Designing an antibody against an LprI family lysozyme inhibitor

A largely helical protein surface rich in charged and polar side chains poses a chemical problem. Water already serves these groups well, so a binder that covers them must supply replacement hydrogen bonds and suitable charges while also fitting the greasy patches between them. Here the target is a lysozyme inhibitor LprI family protein from Escherichia coli, possibly a single domain of it, and the binder is an antibody Fv. All structures and binding outcomes below come from a predictive model, and none was measured.

Target sequence: RMAFANADSDLSTVWSKLTPAKKKDLLPSQRQWIKTKDAMCGKVSMQGTDAEVKKMVDCQTQMTLSRIAFLRKQ

Starting antibody: VH: EVQLQESGPGLVKPSQSLSLTCTVTGYSITRRYDWNWLRQLPGNKLEWMGYISYDGKINYNPSLKRRISITRDTSKNQFFLQLNSVTTEDTATYYCARLDTLTDDRMDYWGQGTSVTVSS VL: DIQMTQTTSSLSASLGDRVTISCRASQDIDKFLNWYQQKPDGTVKLLIYYTSDLHSGVPSRFSGSGSGTDYSLTISNLDQDDIATYFCQQYDSGPFTFGGGTKLEIK

The prefixes H: and L: mark the antibody's heavy and light chains, and residues without a prefix belong to the target. Numbering runs sequentially along each chain and follows no antibody scheme. Each variant is made from the running best and compared with it.

Variant 1. H:Arg31His + H:Leu102Gln alters CDR-H1 and CDR-H3 of the starting design, which has no reliable docking from which to read contacts. Predicted affinity is far higher, and this becomes the running best. H:His31 rests on Ala5. H:Gln102 hydrogen-bonds to Ser12 and to the side chain and backbone of Asp8, packs against Leu11 and Ser12, and bonds through its own backbone to Gln30. An amide, both donor and acceptor, plausibly suits this polar spot, though the edits share the credit.

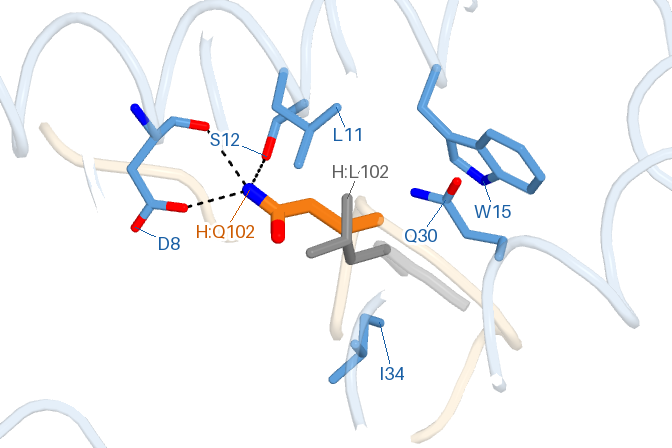
H:Leu102Gln among Asp8, Leu11, Ser12, Trp15, Gln30 and Ile34, with the old side chain gray, the new one orange and target residues blue. These views use one predicted model apiece and draw its polar contacts as dashes; some don't hold up in repeat predictions, and the text doesn't count them.

Variant 2. L:Tyr50Lys + L:Asp53Ile + L:Ser56Gly reworks CDR-L2, where the tyrosine lies against Arg31, the aspartate grazes it and the serine brushes Lys43. The predicted effect is strongly negative, and the model cannot place the antibody with confidence. Adding a positive charge and removing a negative one beside an arginine is a likely cause.

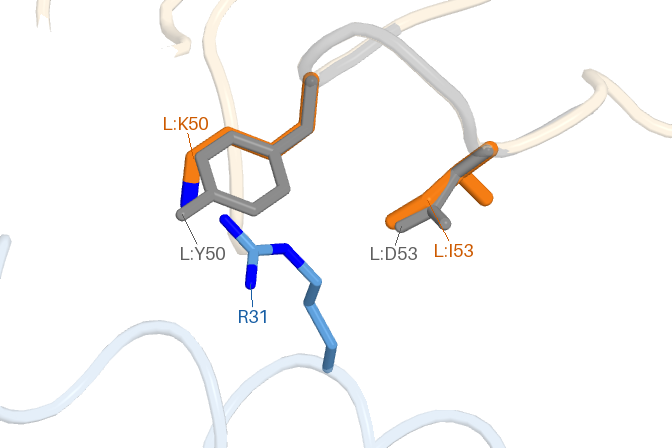
L:Tyr50Lys and L:Asp53Ile near Arg31, overlaid on the earlier design's pose.

Variant 3. H:Tyr54Phe + L:Asp53Glu changes a CDR-H2 tyrosine that packs on Ser9 and Ser12 and hydrogen-bonds to Ser9 and Thr13, along with the aspartate at the edge of Arg31. Predicted affinity is essentially unchanged, so the running best stays. H:Phe54 lies against Ser9, Ser12 and Thr13, and L:Glu53 forms a salt bridge with Lys35. Either the hydroxyl matters little or the new bridge offsets its loss.

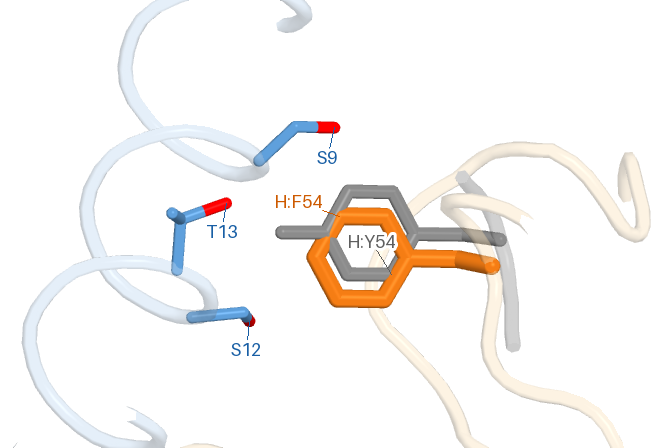
H:Tyr54Phe beside Ser9, Ser12 and Thr13.

Variant 4. H:Tyr54Lys + H:Asp104Trp + L:Phe32Asp replaces the same tyrosine, a CDR-H3 aspartate salt-bridged to Arg31, and a CDR-L1 ring resting on Lys24 and Leu27. This is a much poorer predicted binder, with no dependable pose. Trading packing rings for charges and removing an ion pair could each do harm.

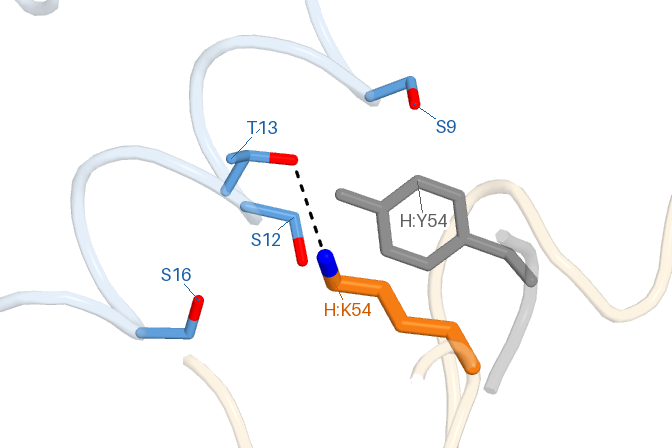
H:Tyr54Lys with Ser9, Ser12, Thr13 and Ser16.

Variant 5. L:Phe32Tyr + L:Ser56Trp adds a hydroxyl to the ring on Lys24 and Leu27 and enlarges the serine near Lys43. The pair is predicted to diminish binding. L:Tyr32 keeps the same partners and L:Trp56 packs on Lys43. Elsewhere H:His31 bonds to Ser9, H:Arg32 meets Asp8 and L:Asp53 pairs with Lys35, while H:Tyr54 leaves Ser9. These contacts do not explain the decline, but they show that extra contact need not help.

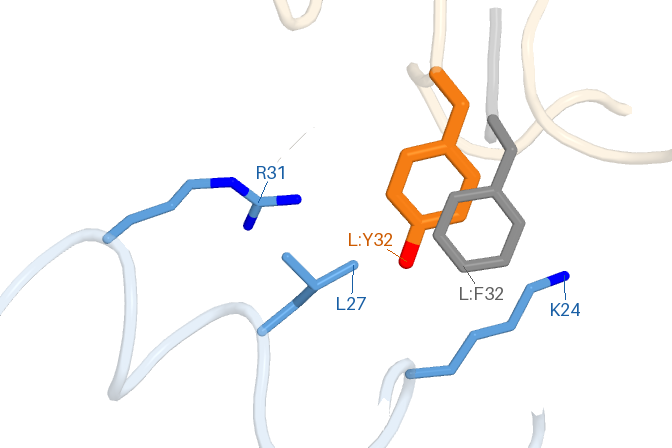
L:Phe32Tyr near Lys24, Leu27 and Arg31.

Variant 6. H:Asp34Asn + H:Gln102Leu + L:Gly94Ser reverts the glutamine bonded to Asp8 and Ser12 and changes two residues with no lasting target contact. The variant is inferior by the score. H:Leu102 packs on Leu11 and Ile34 and makes backbone hydrogen bonds to Trp15 and Gln30. H:Tyr54 again leaves Ser9 as CDR-H1 gains contacts. The lost amide bonds probably matter, yet a pose survives with leucine, so glutamine may not explain all of the gain in variant 1.

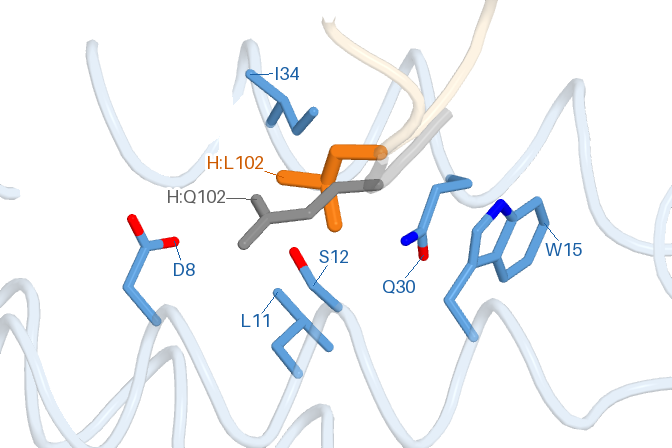
H:Gln102Leu among Asp8, Leu11, Ser12, Trp15, Gln30 and Ile34.

Variant 7. H:Gln102Asp + H:Thr103Ser shortens that glutamine and the neighboring threonine, which packs on Ile34. Predicted affinity is far lower. H:Asp102 keeps the backbone bond to Gln30 and touches Ile34 but loses Asp8, Leu11 and Ser12, while H:Ser103 lies against Gln30. A carboxylate cannot donate hydrogen bonds as the amide does and may be repelled by Asp8, and serine lacks threonine's methyl group for packing.

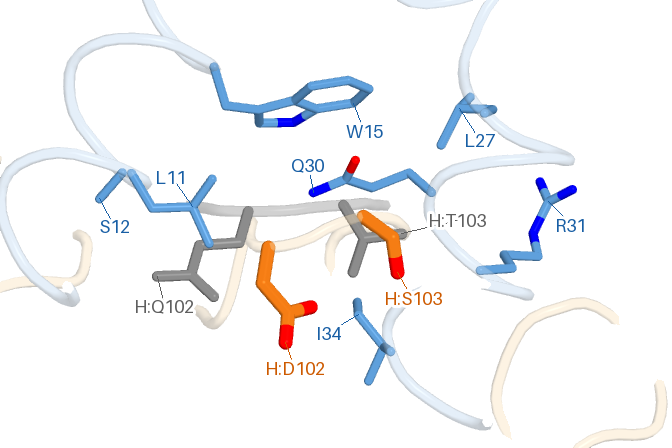
H:Gln102Asp and H:Thr103Ser with Leu11, Ser12, Trp15, Leu27, Gln30, Arg31 and Ile34.

Variant 8. L:Asp30Glu + L:Asp92Arg lengthens a CDR-L1 acid that has no regular partner and reverses the charge of a CDR-L3 acid salt-bridged to Lys24. The edits are predicted to diminish binding sharply, leaving the docking uncertain. The reversal is the likelier culprit, since it would turn attraction to Lys24 into repulsion.

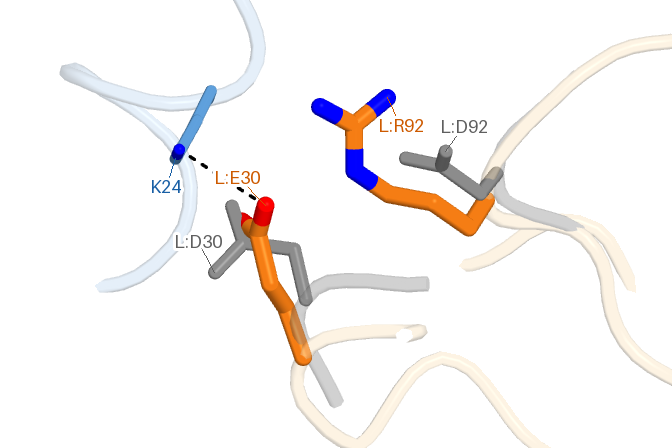
L:Asp92Arg and L:Asp30Glu, shown with Lys24.

Variant 9. L:Phe32Tyr + L:Tyr50Asn + L:Asp92Thr edits the light chain's contacts with Lys24, Leu27 and Arg31 together. The result is far inferior by the score and has no trustworthy pose. Because L:Tyr32 still docks in variant 5, the further damage probably comes from losing the ring on Arg31, the acid at Lys24, or both.

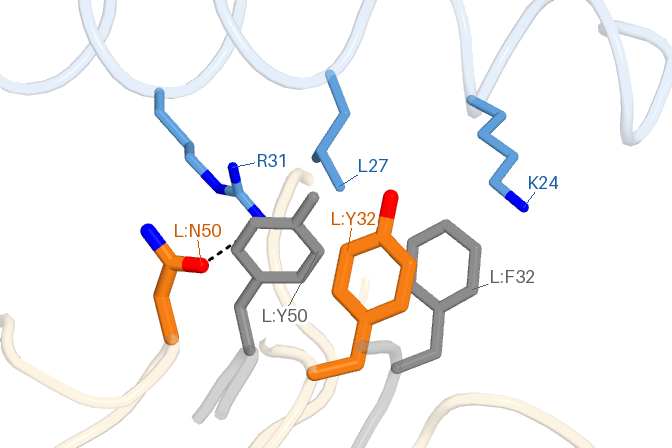
L:Phe32Tyr and L:Tyr50Asn near Lys24, Leu27 and Arg31.

Variant 10. H:Gln102Arg + L:Tyr50Arg puts arginine in place of the amide at Asp8 and Ser12 and the ring on Arg31. The predicted effect is heavily negative, and no clear docking emerges. Although arginine could in principle pair with Asp8, it may be too long for this spot, and L:Arg50 would face a like charge.

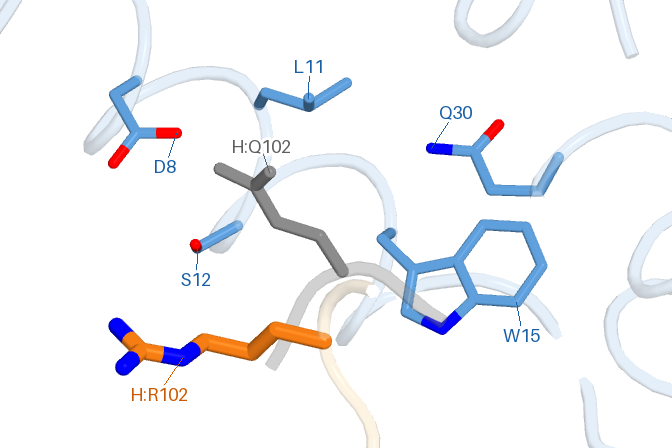
H:Gln102Arg with Asp8, Leu11, Ser12, Trp15 and Gln30.

Variant 11. H:His31Ile + H:Tyr54Phe + H:Leu99Val changes the histidine on Ala5, the tyrosine along Ser9, Ser12 and Thr13, and a CDR-H3 leucine with no persistent target contact. This is a better predicted binder and becomes the running best. H:Ile31 hydrogen-bonds through its backbone to Ser9, H:Phe54 packs on Ser12 and Thr13, H:Val99 stays out of contact, and L:Asp92 gains a backbone bond to Lys24. The loops may sit more favorably, but no single edit can be credited. As variant 3 hints, the tyrosine hydroxyl seems dispensable.

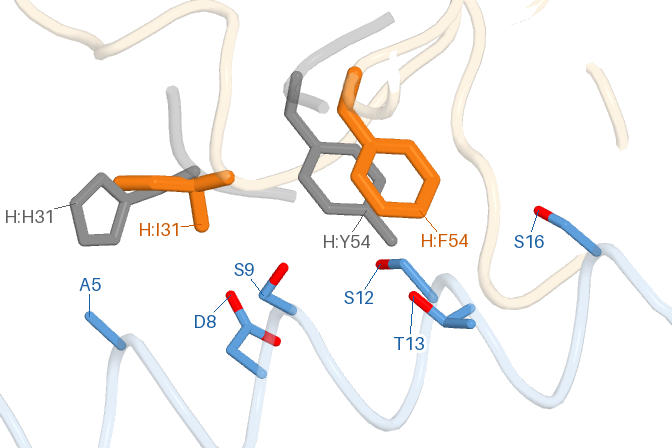
H:Tyr54Phe and H:His31Ile along Ala5, Asp8, Ser9, Ser12, Thr13 and Ser16.

Variant 12. H:Thr101Val + H:Asp104Arg removes a CDR-H3 hydroxyl bonded to Ser12 and reverses the charge paired with Arg31. Predicted affinity is much lower, with no settled pose. Valine has threonine's shape but cannot make its side-chain hydrogen bond, and the new arginine would be expected to repel Arg31.

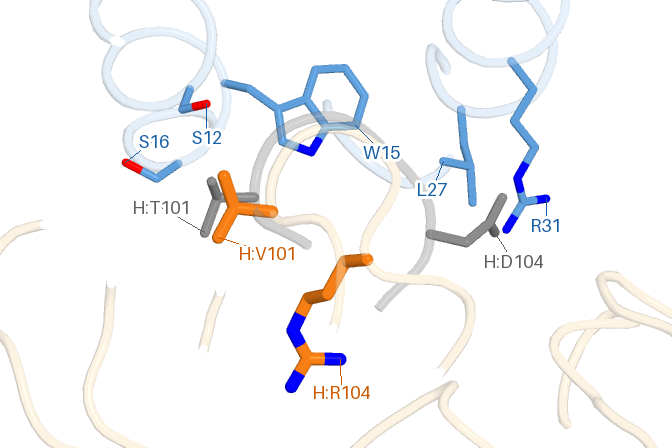
H:Thr101Val and H:Asp104Arg with Ser12, Trp15, Ser16, Leu27 and Arg31.

Variant 13. H:Asp100Glu + L:Tyr50Phe lengthens a CDR-H3 acid that makes no steady contact and takes the hydroxyl off the ring on Arg31. The pair is predicted to boost binding and is carried forward as the running best. L:Phe50 still packs on Arg31 and H:Glu100 still has no partner, so the contacts leave the gain unexplained. They do suggest that the ring, which can lie against an arginine, is the useful part of tyrosine here.

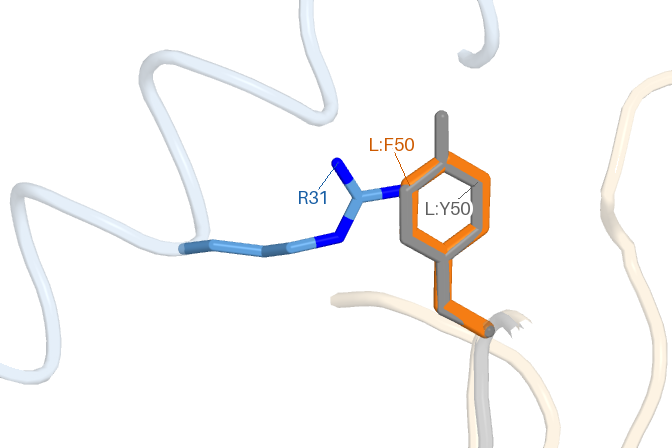
L:Tyr50Phe beside Arg31.

Variant 14. H:Gln102Met + H:Asp104His replaces the amide bonded to Asp8 and Ser12 and the acid that both packs and pairs with Arg31. By the score it is greatly inferior, and its placement is unreliable. Methionine has glutamine's reach without its hydrogen-bond donor, and histidine offers Arg31 no negative charge, so both partnerships are probably lost.

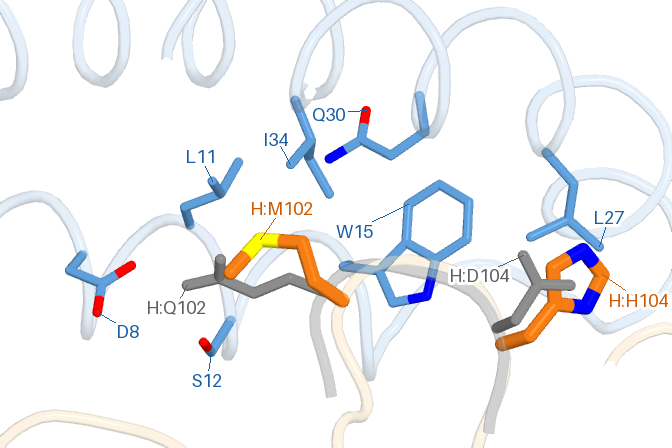
H:Gln102Met and H:Asp104His with Asp8, Leu11, Ser12, Trp15, Leu27, Gln30 and Ile34.

Variant 15. H:Arg32Asp + L:Phe32Leu changes a CDR-H1 arginine now salt-bridged to Asp8 and the ring on Lys24 and Leu27. It is a far poorer predicted binder. H:Asp32 hydrogen-bonds to Ser12 but sits near the like charge of Asp8. L:Leu32 only skims Lys24, Leu27 and Arg31, and L:Asp92 loses its backbone bond to Lys24. Repulsion on one side and looser packing on the other probably outweigh the new bond.

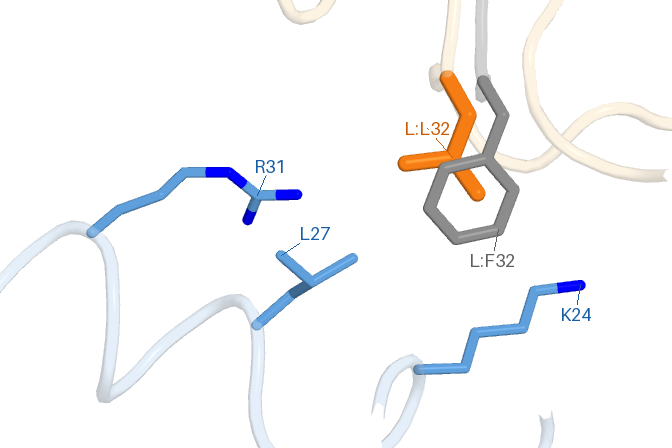
L:Phe32Leu near Lys24, Leu27 and Arg31.

Variant 16. H:Tyr27Arg + H:Asp104Ser swaps a CDR-H1 tyrosine on the fringe of Asp8 and the acid paired with Arg31. The predicted effect is large and negative, with no convincing pose. Serine would neither clash with Arg31 nor repel it, which suggests that merely losing the acid is costly, though H:Arg27 may also disturb its loop.

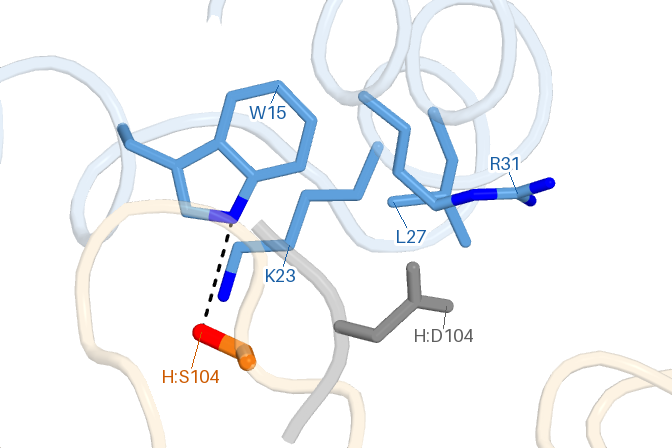
H:Asp104Ser with Trp15, Lys23, Leu27 and Arg31.

Variant 17. H:Gln102Ser + H:Thr103Met + L:Phe50Asp alters the residues that meet Asp8 and Ser12, Ile34, and Arg31, respectively. Predicted affinity is far lower, and the model finds no firm docking. Serine is probably too short to replace glutamine, and methionine may crowd Ile34. Whatever attraction L:Asp50 offers Arg31, it does not rescue this combination.

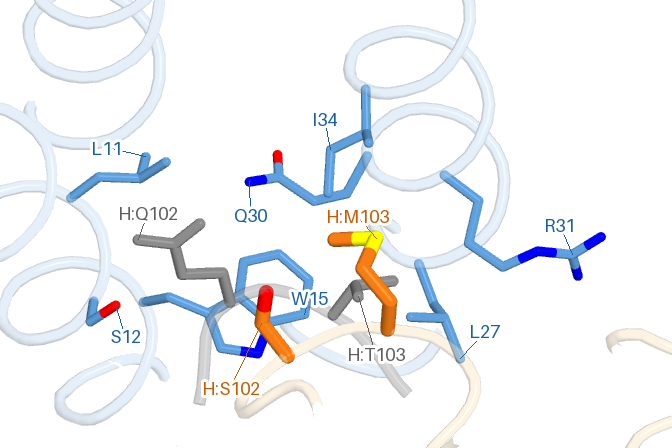
H:Gln102Ser and H:Thr103Met with Leu11, Ser12, Trp15, Leu27, Gln30, Arg31 and Ile34.

Variant 18. H:Thr103Arg + H:Asp104Asn + L:Asp53Gln changes the threonine on Ile34, the acid paired with Arg31 and the acid at its edge. The set is predicted to diminish binding severely, again without a credible pose. Asparagine keeps aspartate's shape but not its charge, and all three edits make the surface near Arg31 more positive, which likely works against docking.

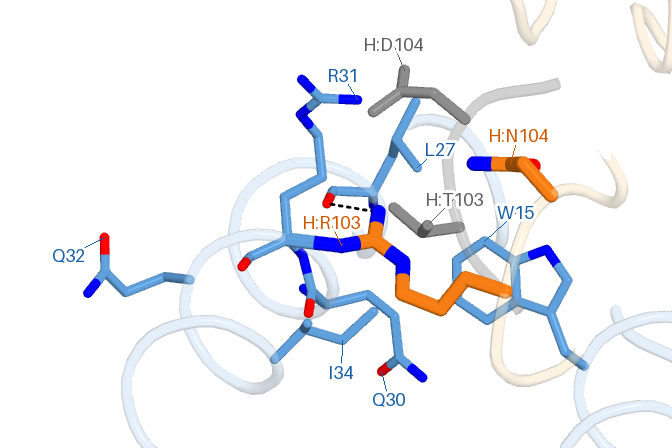
H:Thr103Arg and H:Asp104Asn with Trp15, Leu27, Gln30, Arg31, Gln32 and Ile34.

The best design overall is variant 13, which differs from the start by H:Arg31Ile + H:Tyr54Phe + H:Leu99Val + H:Asp100Glu + H:Leu102Gln + L:Tyr50Phe. Its predicted affinity is far higher than the start's, and its interface is modelled with confidence.

Final antibody: VH: EVQLQESGPGLVKPSQSLSLTCTVTGYSITIRYDWNWLRQLPGNKLEWMGYISFDGKINYNPSLKRRISITRDTSKNQFFLQLNSVTTEDTATYYCARVETQTDDRMDYWGQGTSVTVSS VL: DIQMTQTTSSLSASLGDRVTISCRASQDIDKFLNWYQQKPDGTVKLLIYFTSDLHSGVPSRFSGSGSGTDYSLTISNLDQDDIATYFCQQYDSGPFTFGGGTKLEIK

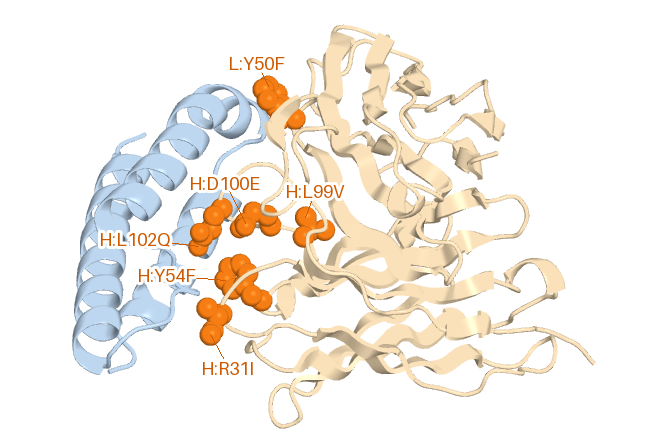
The whole final complex, with the target pale blue, the binder pale orange and side chains that differ from the start as orange spheres.

The predictions favor an interface centered on CDR-H3: a hydroxyl at H:Thr101 for Ser12, a long neutral amide at H:Gln102 for Asp8 and Ser12, a compact H:Thr103 against Ile34, and an acid at H:Asp104 for Arg31. Further opposite charges flank it, with H:Arg32 facing Asp8 and L:Asp92 facing Lys24, while the backbone of H:Ile31 bonds to Ser9. Aromatic rings supply the packing: H:Phe54 on Ser12 and Thr13, L:Phe32 on Lys24 and Leu27, and L:Phe50 on Arg31. None appears to need a hydroxyl.

The predictions disfavor positive charge near Arg31 or Lys24, negative charge near Asp8, non-aromatic replacements for the rings, and every substitute tried for H:Gln102 or H:Asp104. Since the edits always come in groups, these preferences are inferred from recurring patterns and remain less certain for any one position.